Side-chain edits in a minibinder designed against FliT

A phenylalanine, the second of an adjacent pair, stood out in the site on the flagellar protein FliT from Bacillaceae: in the starting model, a leucine and two arginines of the binder gathered around it. The binder was an 80-residue miniprotein of two helices joined by a loop. All structures and binding effects described here were predicted by computation, and none was measured.

Target sequence: MENIMIEEKEALLEQYYRLTKAMYEALVQGKTEDFFTLLEKREDYIKSFNKLDTAAGTRLKNEKVENLFQDLLKLEQAIQKELQKTLGKLSQQVRLVQNEKFLTKQYEETLAVSKGVFYDEKK

Starting binder sequence: MSEEERRRREEIEEYYEETEEKREEFEEALDEWNAAIGRGFDDMPENWRKRNREIREPLRILIDLVEALEELEERRRERR

In silico complex, binder last:
Amino acid sequence: MENIMIEEKEALLEQYYRLTKAMYEALVQGKTEDFFTLLEKREDYIKSFNKLDTAAGTRLKNEKVENLFQDLLKLEQAIQKELQKTLGKLSQQVRLVQNEKFLTKQYEETLAVSKGVFYDEKK
Amino acid sequence: MSEEERRRREEIEEYYEETEEKREEFEEALDEWNAAIGRGFDDMPENWRKRNREIREPLRILIDLVEALEELEERRRERR
Repeated sequence: MENIMIEEKEALLEQYYRLTKAMYEALVQGKTEDFFTLLEKREDYIKSFNKLDTAAGTRLKNEKVENLFQDLLKLEQAIQKELQKTLGKLSQQVRLVQNEKFLTKQYEETLAVSKGVFYDEKK
Repeated sequence: MSEEERRRREEIEEYYEETEEKREEFEEALDEWNAAIGRGFDDMPENWRKRNREIREPLRILIDLVEALEELEERRRERR
């Protein structure tokens, strides 16, 4: 009885892993709509895991489940790195745009001072 | 720089300012996602399922903004 339930948990976790791997591949390939679709499907598996453990009255574990979880953790960390890369790319590009705006504004203010406009309190 | 390039840069800057709160939400969701995984399989509660959903909108906004910035850079190269 417990053996049947833990085998079902193994199968669900294997499917969850394959889904997560597809999420990683979608990020690397720039297929963002696929990533979001897979993310929604993944949430449904969390419900299935909770139902199975609740029905068993305990946290179902064995060596295979623990090994699958460790593999999943590494894959989640790879996804985290790819998302961090996207955030870093955004920050760098926006910073370049802001730098150009800041330098233009400083140049215009310098020209105004050179044309005889008084620099009031700060000088 | 052309008037259209200036307008596009101003648009991107406005989008960046609008996404700063979403960026913080995104980073928090990532941290909670990683923490939920670190607690193990049996600690995948409705709270981190909720956080997986909450990351969707901020991430979409950030990706759309990156794509807009890449489009702007591509247009600059083609106008030479």

The binder's first helix laid F26, L30 and W33 against the target helix carrying L83 and L87, while its second ran from target I46 past F36 to L90 and V94. In each round a script edited the best design so far, called the incumbent. Residues below are the binder's unless assigned to the target.

(1) The first round combined R23W/I37K/L65E. R23 had grazed target L87 and S91, I37 had grazed target L73 and E76, and L65 had rested on target L90. The binder bearing these edits was predicted to underperform the starting design. No reliable bound pose emerged. A carboxylate beside target L90 was a plausible liability, but its effect could not be separated from the others.

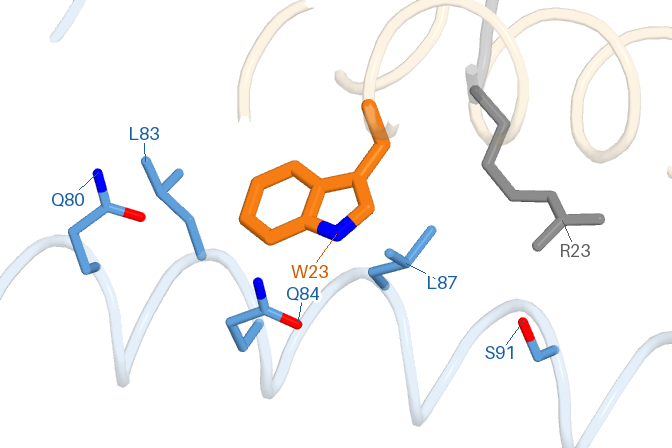
R23W overlaid on the earlier pose near target L83, L87 and S91, with the old side chain gray, the new one orange and target residues blue. These views use one predicted model apiece and draw its polar contacts as dashes; only those that persist from model to model count as bonds in the text.

(2) In G40V/R49K/R53K, the loop glycine had no steady partner, R49 had lain against target E43, I46 and K47, and R53 had formed a salt bridge with target E43. With these edits made, binding was expected to be poorer. The variant could not be placed with confidence. Valine may have strained the loop, or lysine may have lacked the reach of arginine.

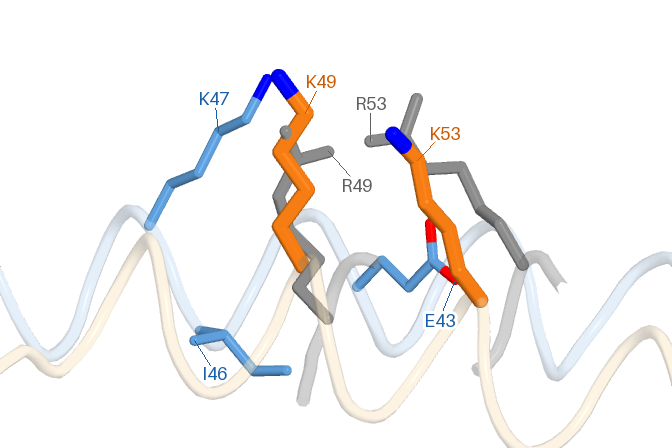
R49K and R53K overlaid on the earlier pose, with target E43, I46 and K47.

(3) R23Y/G40S/L69F revisited the lightly engaged R23 and the loop glycine, and replaced a leucine that had touched target Q93 and V94. Under these edits, modelled binding was worse. The pose was too uncertain to show whether the aromatic rings or the loss of a flexible glycine mattered.

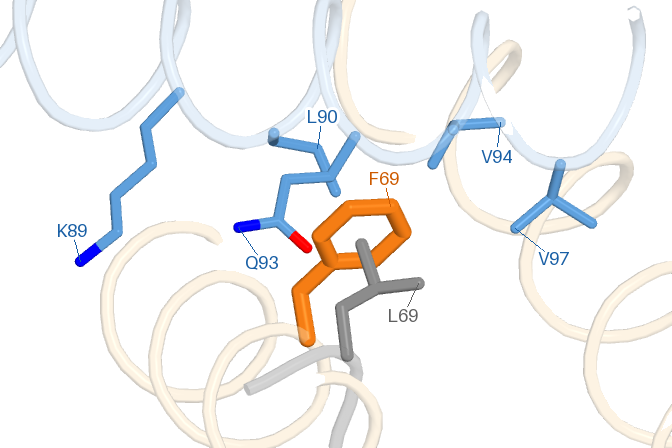
L69F overlaid on the earlier pose, near target L90, Q93 and V94.

(4) The next pair was L30I/E46G. L30 had packed against target Q80, L83 and Q84, with a backbone hydrogen bond to that Q80, whereas E46 had no lasting contact. The binder bearing both was predicted to perform like the incumbent, and was set aside. I30 only brushed target Q84, but W48 gained a contact with target F49, which may have compensated.

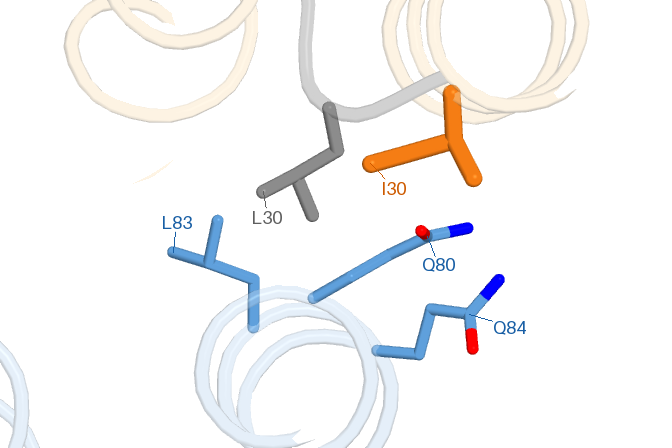
L30I beside target Q80, L83 and Q84.

(5) F26K replaced a first-helix ring that had rested on target L83 and L87. With this edit made, binding was expected to be poorer. No dependable pose was found. The likely reason was that two leucines offer a good surface for an aromatic ring but nothing to repay the cost of stripping water from a charged amine.

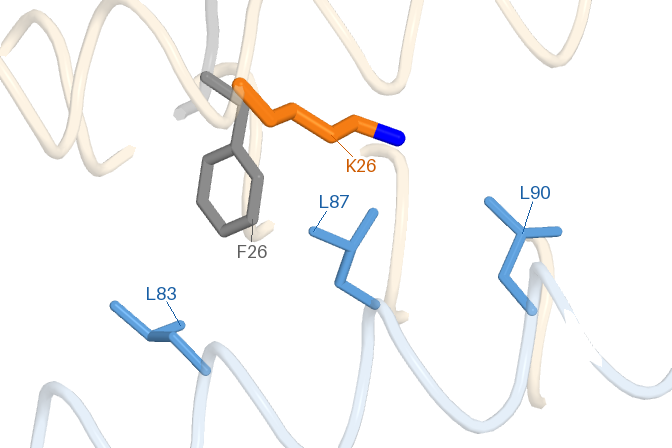
F26K overlaid on the earlier pose, with target L83, L87 and L90.

(6) R49Y removed an arginine that had touched target E43 and I46 and sat against the like charge of target K47. Under this edit, predicted binding was essentially unaffected, and the starting design remained the incumbent. Tyrosine kept the same neighbours, suggesting that charge mattered little here. In the loop, F41 met target L72 and D42 paired with target K61, while D43 lost its salt bridge to target R59.

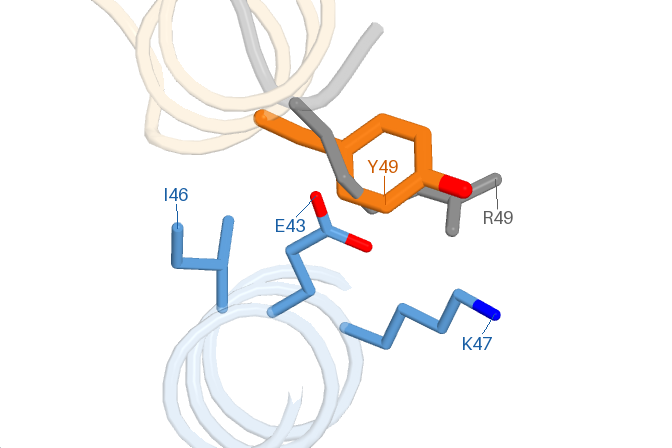
R49Y beside target E43, I46 and K47.

(7) E27D/L69M shortened a glutamate lying on target L87 and exchanged the leucine at target Q93 and V94. The binder bearing them performed like the incumbent in the prediction and was not kept. Methionine preserved the leucine's contacts, as a similarly hydrophobic residue might. D27 scarcely reached target L87, and L30 lost its hydrogen bond to target Q80, with no evident net cost.

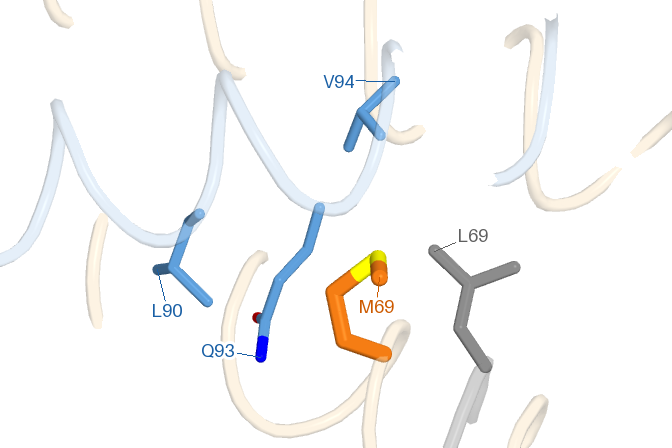
L69M near target L90, Q93 and V94, with the old binder overlaid on the new pose.

(8) R23L changed only the arginine that had skimmed target L87 and S91. With this edit made, binding was expected to be better, and the variant became the incumbent. L23 settled against target L90, S91 and V94, a largely nonpolar patch that probably suited a compact hydrocarbon better than a long cation. T19, I37 and W48 gained contacts with target V94, Q80 and L13 respectively, while L62 and V66 left target L90.

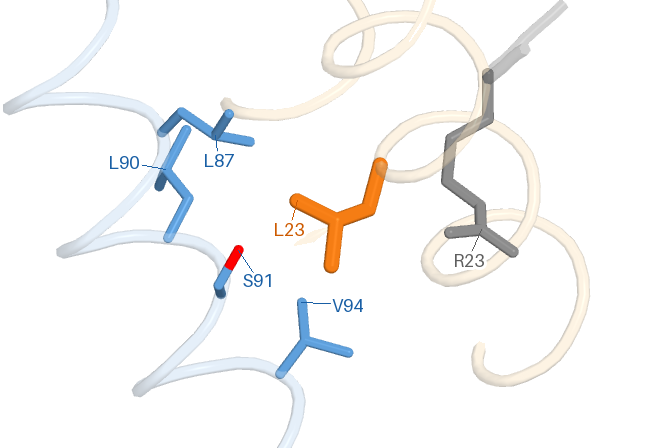
R23L near target L87, L90, S91 and V94, with the old binder overlaid on the new pose.

(9) L65A trimmed the second-helix leucine that had leaned on target L90. Under this edit, computed binding was worse. The complex no longer had a trustworthy pose. Since alanine favors helices, lost hydrophobic packing was a likelier cause than a damaged helix, a reading that also fitted the variant containing L65E.

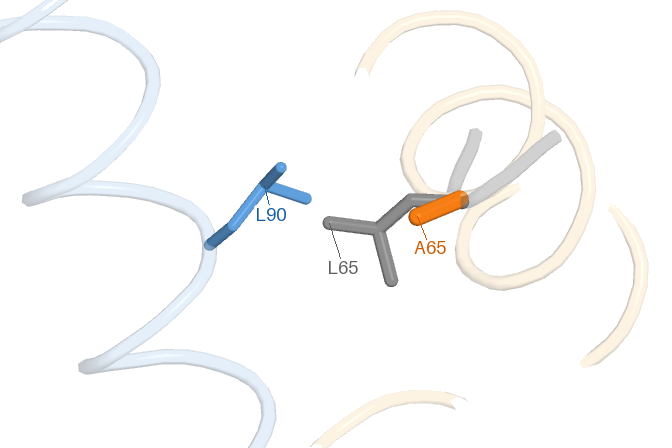
L65A beside target L90.

(10) In Y16F/N34K/M44S, the tyrosine had contacted target V97 and K101, the asparagine target Q80, and the loop methionine target R59. The binder bearing these edits was predicted to outperform the incumbent, and all three were carried forward. F16 lay against target V94, V97 and Q98, K34 stayed on target Q80, and S44 barely reached target R59. Losing the hydroxyl may have suited the ring to the valines, although no edit was tested alone.

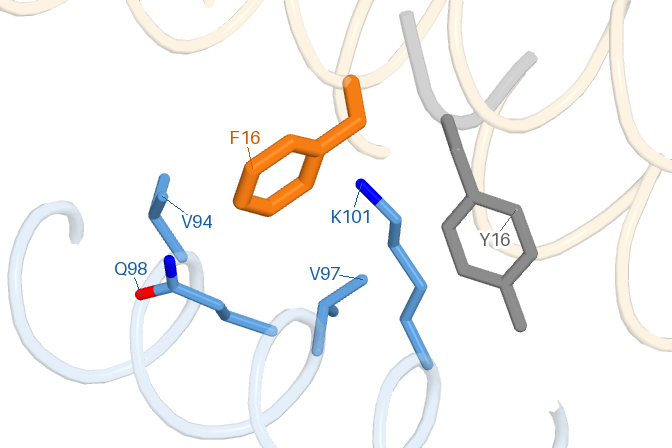
Y16F among target V94, V97, Q98 and K101.

(11) F41L altered a loop residue that had spanned target F69, L72 and L73. With this edit made, binding was expected to be poorer. Leucine retained only target F69, and I37 lost contact with target Q80. Hydrophobic character alone seemed insufficient here, perhaps because covering the patch required the breadth of a ring.

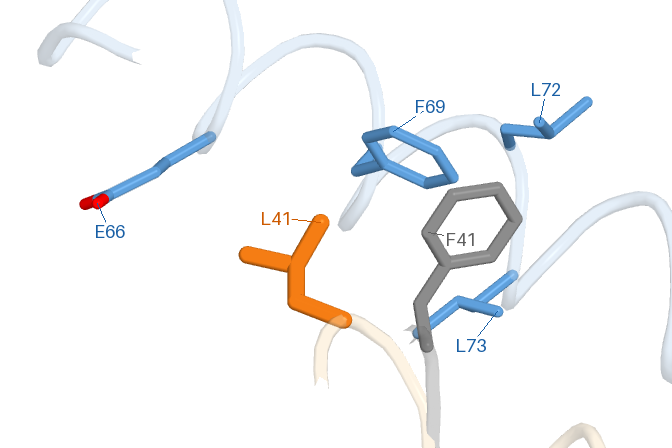
F41L near target F69, L72 and L73.

(12) L30M/P45I changed both helices. L30 had touched target L83, Q84 and L87 and made its backbone hydrogen bond to target Q80, while P45 had rested on target N50. Under these edits, modelled binding was far worse. The pose shifted, with M30 on target Q80 and I45 on target I46; L23 came away from target L90 and V94, and F16 from target Q98. Either edit could have displaced the binder, methionine through its length or isoleucine by removing a proline that restrained the start of the second helix.

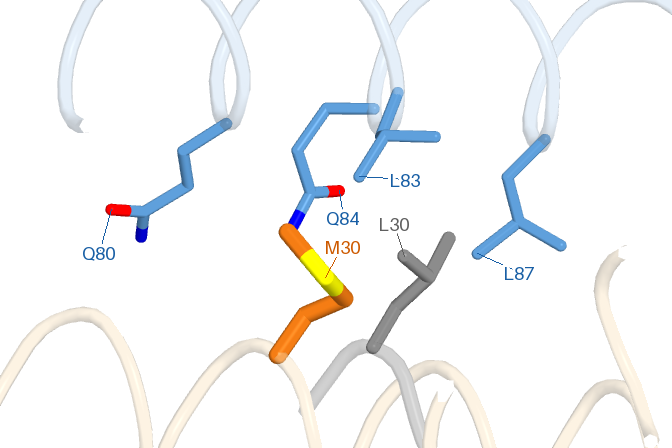
L30M with target Q80, L83, Q84 and L87.

(13) R51Q neutralized an arginine that had lain against target E76 in a salt bridge. The binder bearing it was predicted to underperform the incumbent. Glutamine found no steady partner, L30 lost its hydrogen bond to target Q80, and F41 left target L73. A new bridge from R49 to target E43 apparently could not make up for this, which pointed to the value of the original charge pair.

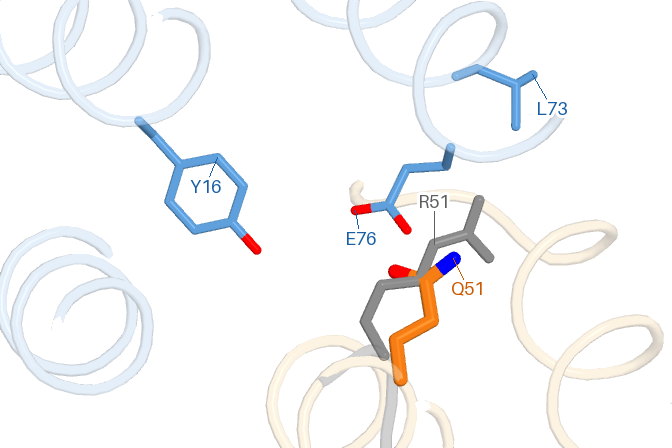
R51Q near target Y16, L73 and E76.

(14) In R9E/W48M, the arginine had paired with target E108, and the tryptophan had sat among target L13, Y16, I46, F49 and F69. With these edits made, binding was expected to be better, and both entered the incumbent. E9 had no stable contact, and M48 kept only target Y16, I46 and F49. Nearby, N52 gained target R42 but lost target I46 and a hydrogen bond to the backbone of target L39. Flexible methionine may have fitted more easily, but the contacts did not explain the gain.

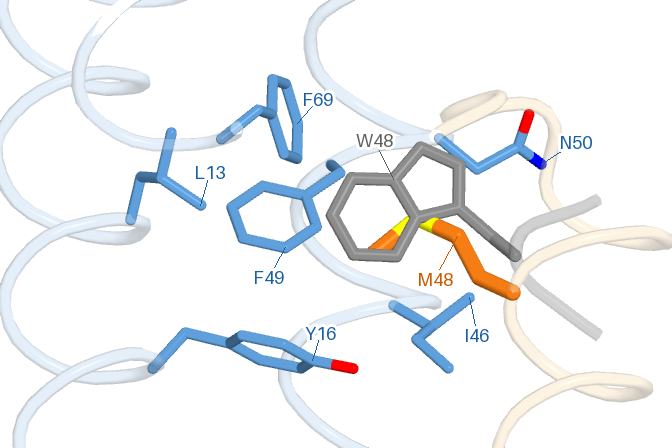
W48M among target L13, Y16, I46, F49 and F69.

(15) E20S/R51K replaced a glutamate at the fringe of target V94 and Q98, together with the arginine paired with target E76. Under these edits, predicted binding was far worse. S20 grazed target V94, K51 hardly touched target E76, and D43 lost a salt bridge to target K9. Taken with R51Q, this suggested that arginine's reach and forked head mattered beyond its charge, though E20S may have shared the cost.

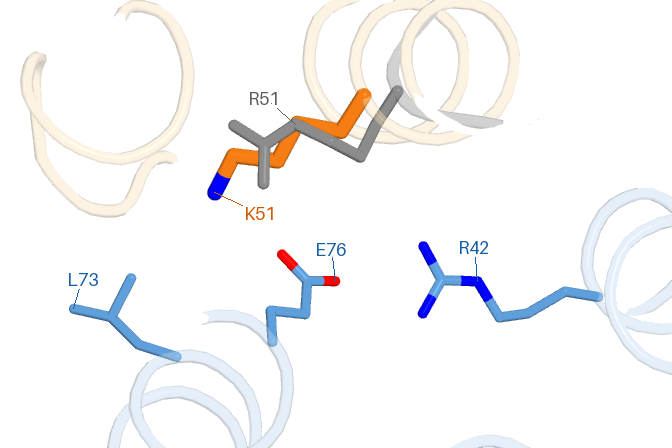
R51K near target R42, L73 and E76.

(16) N52Q added a methylene to an asparagine that had touched target L39 and R42 and hydrogen-bonded to target R42 and E43. The binder bearing it outperformed the incumbent in the prediction and replaced it. Glutamine kept those interactions, added a hydrogen bond to the backbone of target L39, and packed against target E43 and I46. The extra length probably let the same amide reach its partners more fully.

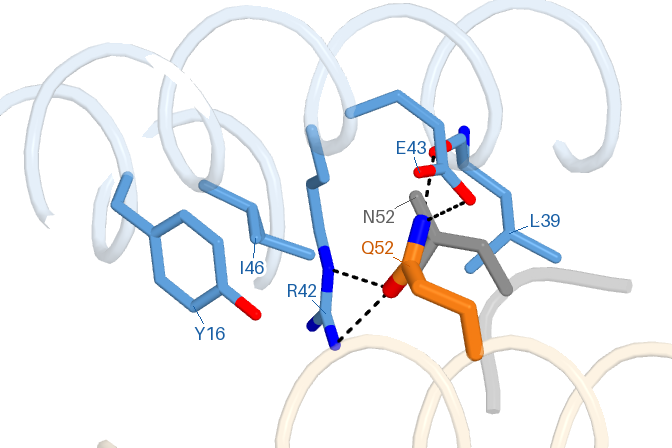
N52Q among target L39, R42, E43 and I46.

(17) L30I was tried again, now alone, at the leucine on target L83, Q84 and L87. With this edit made, binding was expected to be comparable, and the incumbent stood. Isoleucine held the same packing partners without the hydrogen bond to target Q80. Among other adjustments, W33 traded packing on target I79 and L83 for a hydrogen bond to the backbone of target E76, so gains and losses may have cancelled.

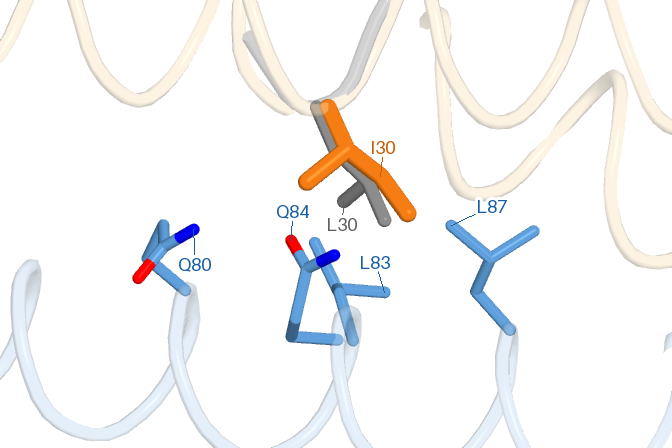
L30I with target Q80, L83, Q84 and L87.

(18) I55L moved the branch point of a side chain lodged among target F35, L39 and E76. Under this edit, computed binding was far worse. Leucine merely brushed target L39, R51 lost its packing on target E76, Q52 its hydrogen bond to target E43, and L23 its contact with target L90. Because the isomers are alike in size and hydrophobicity, shape was the probable cause.

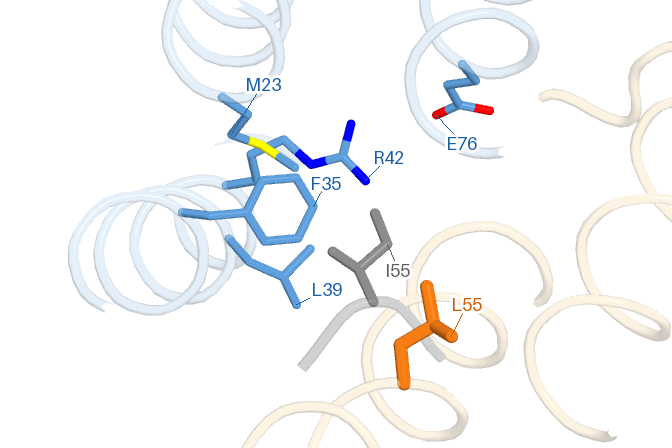
I55L near target F35, L39 and E76.

(19) R49Q replaced an arginine that by then only skirted target E43 and I46. The binder bearing it was predicted to perform like the incumbent and was not adopted. Glutamine hydrogen-bonded to target E43 and rested on target I46. As with tyrosine earlier, the contacts at this position seemed to count for little.

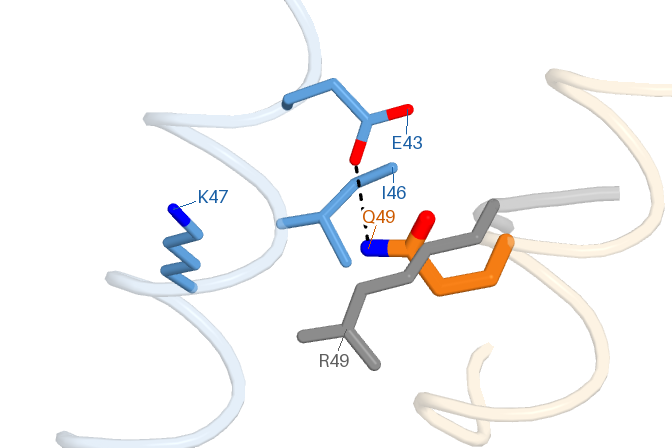
R49Q beside target E43, I46 and K47.

The best design overall was the incumbent from round 16, carrying R9E/Y16F/R23L/N34K/M44S/W48M/N52Q. Its predicted binding was far better than that of the starting design, and its interface was modelled with confidence.

Final binder sequence: MSEEERRREEEIEEYFEETEEKLEEFEEALDEWKAAIGRGFDDSPENMRKRQREIREPLRILIDLVEALEELEERRRERR

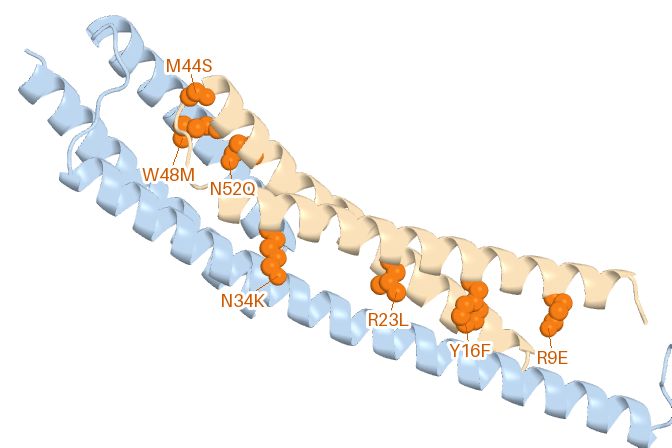
The whole final complex, with the target pale blue, the binder pale orange and side chains that differ from the start as orange spheres.

Against FliT, the predictions favored a hydrophobic face along target L83, L87, L90 and V94, supplied by leucine at binder position 23, phenylalanine at 26 and leucine at 65. Position 30 accepted leucine or isoleucine, while loop position 41 preferred phenylalanine over target F69 and L73. On the second helix they favored closely specified side chains: arginine at 51 to pair with target E76, glutamine at 52 to hydrogen-bond with target L39, R42 and E43, and isoleucine at 55 against target F35 and L39. Phenylalanine at 16 and methionine at 48 belonged to favorable combinations but were never isolated, and position 49 tolerated arginine, tyrosine or glutamine.

The predictions disfavored a charge at position 26, smaller side chains at 41 or 65, and loss of the arginine at 51. Combinations that replaced G40 or P45 also fared poorly, though the cause remained uncertain. Chemical resemblance was an unreliable guide, since exchanging leucine and isoleucine left predicted binding about the same at position 30 and greatly weakened it at 55.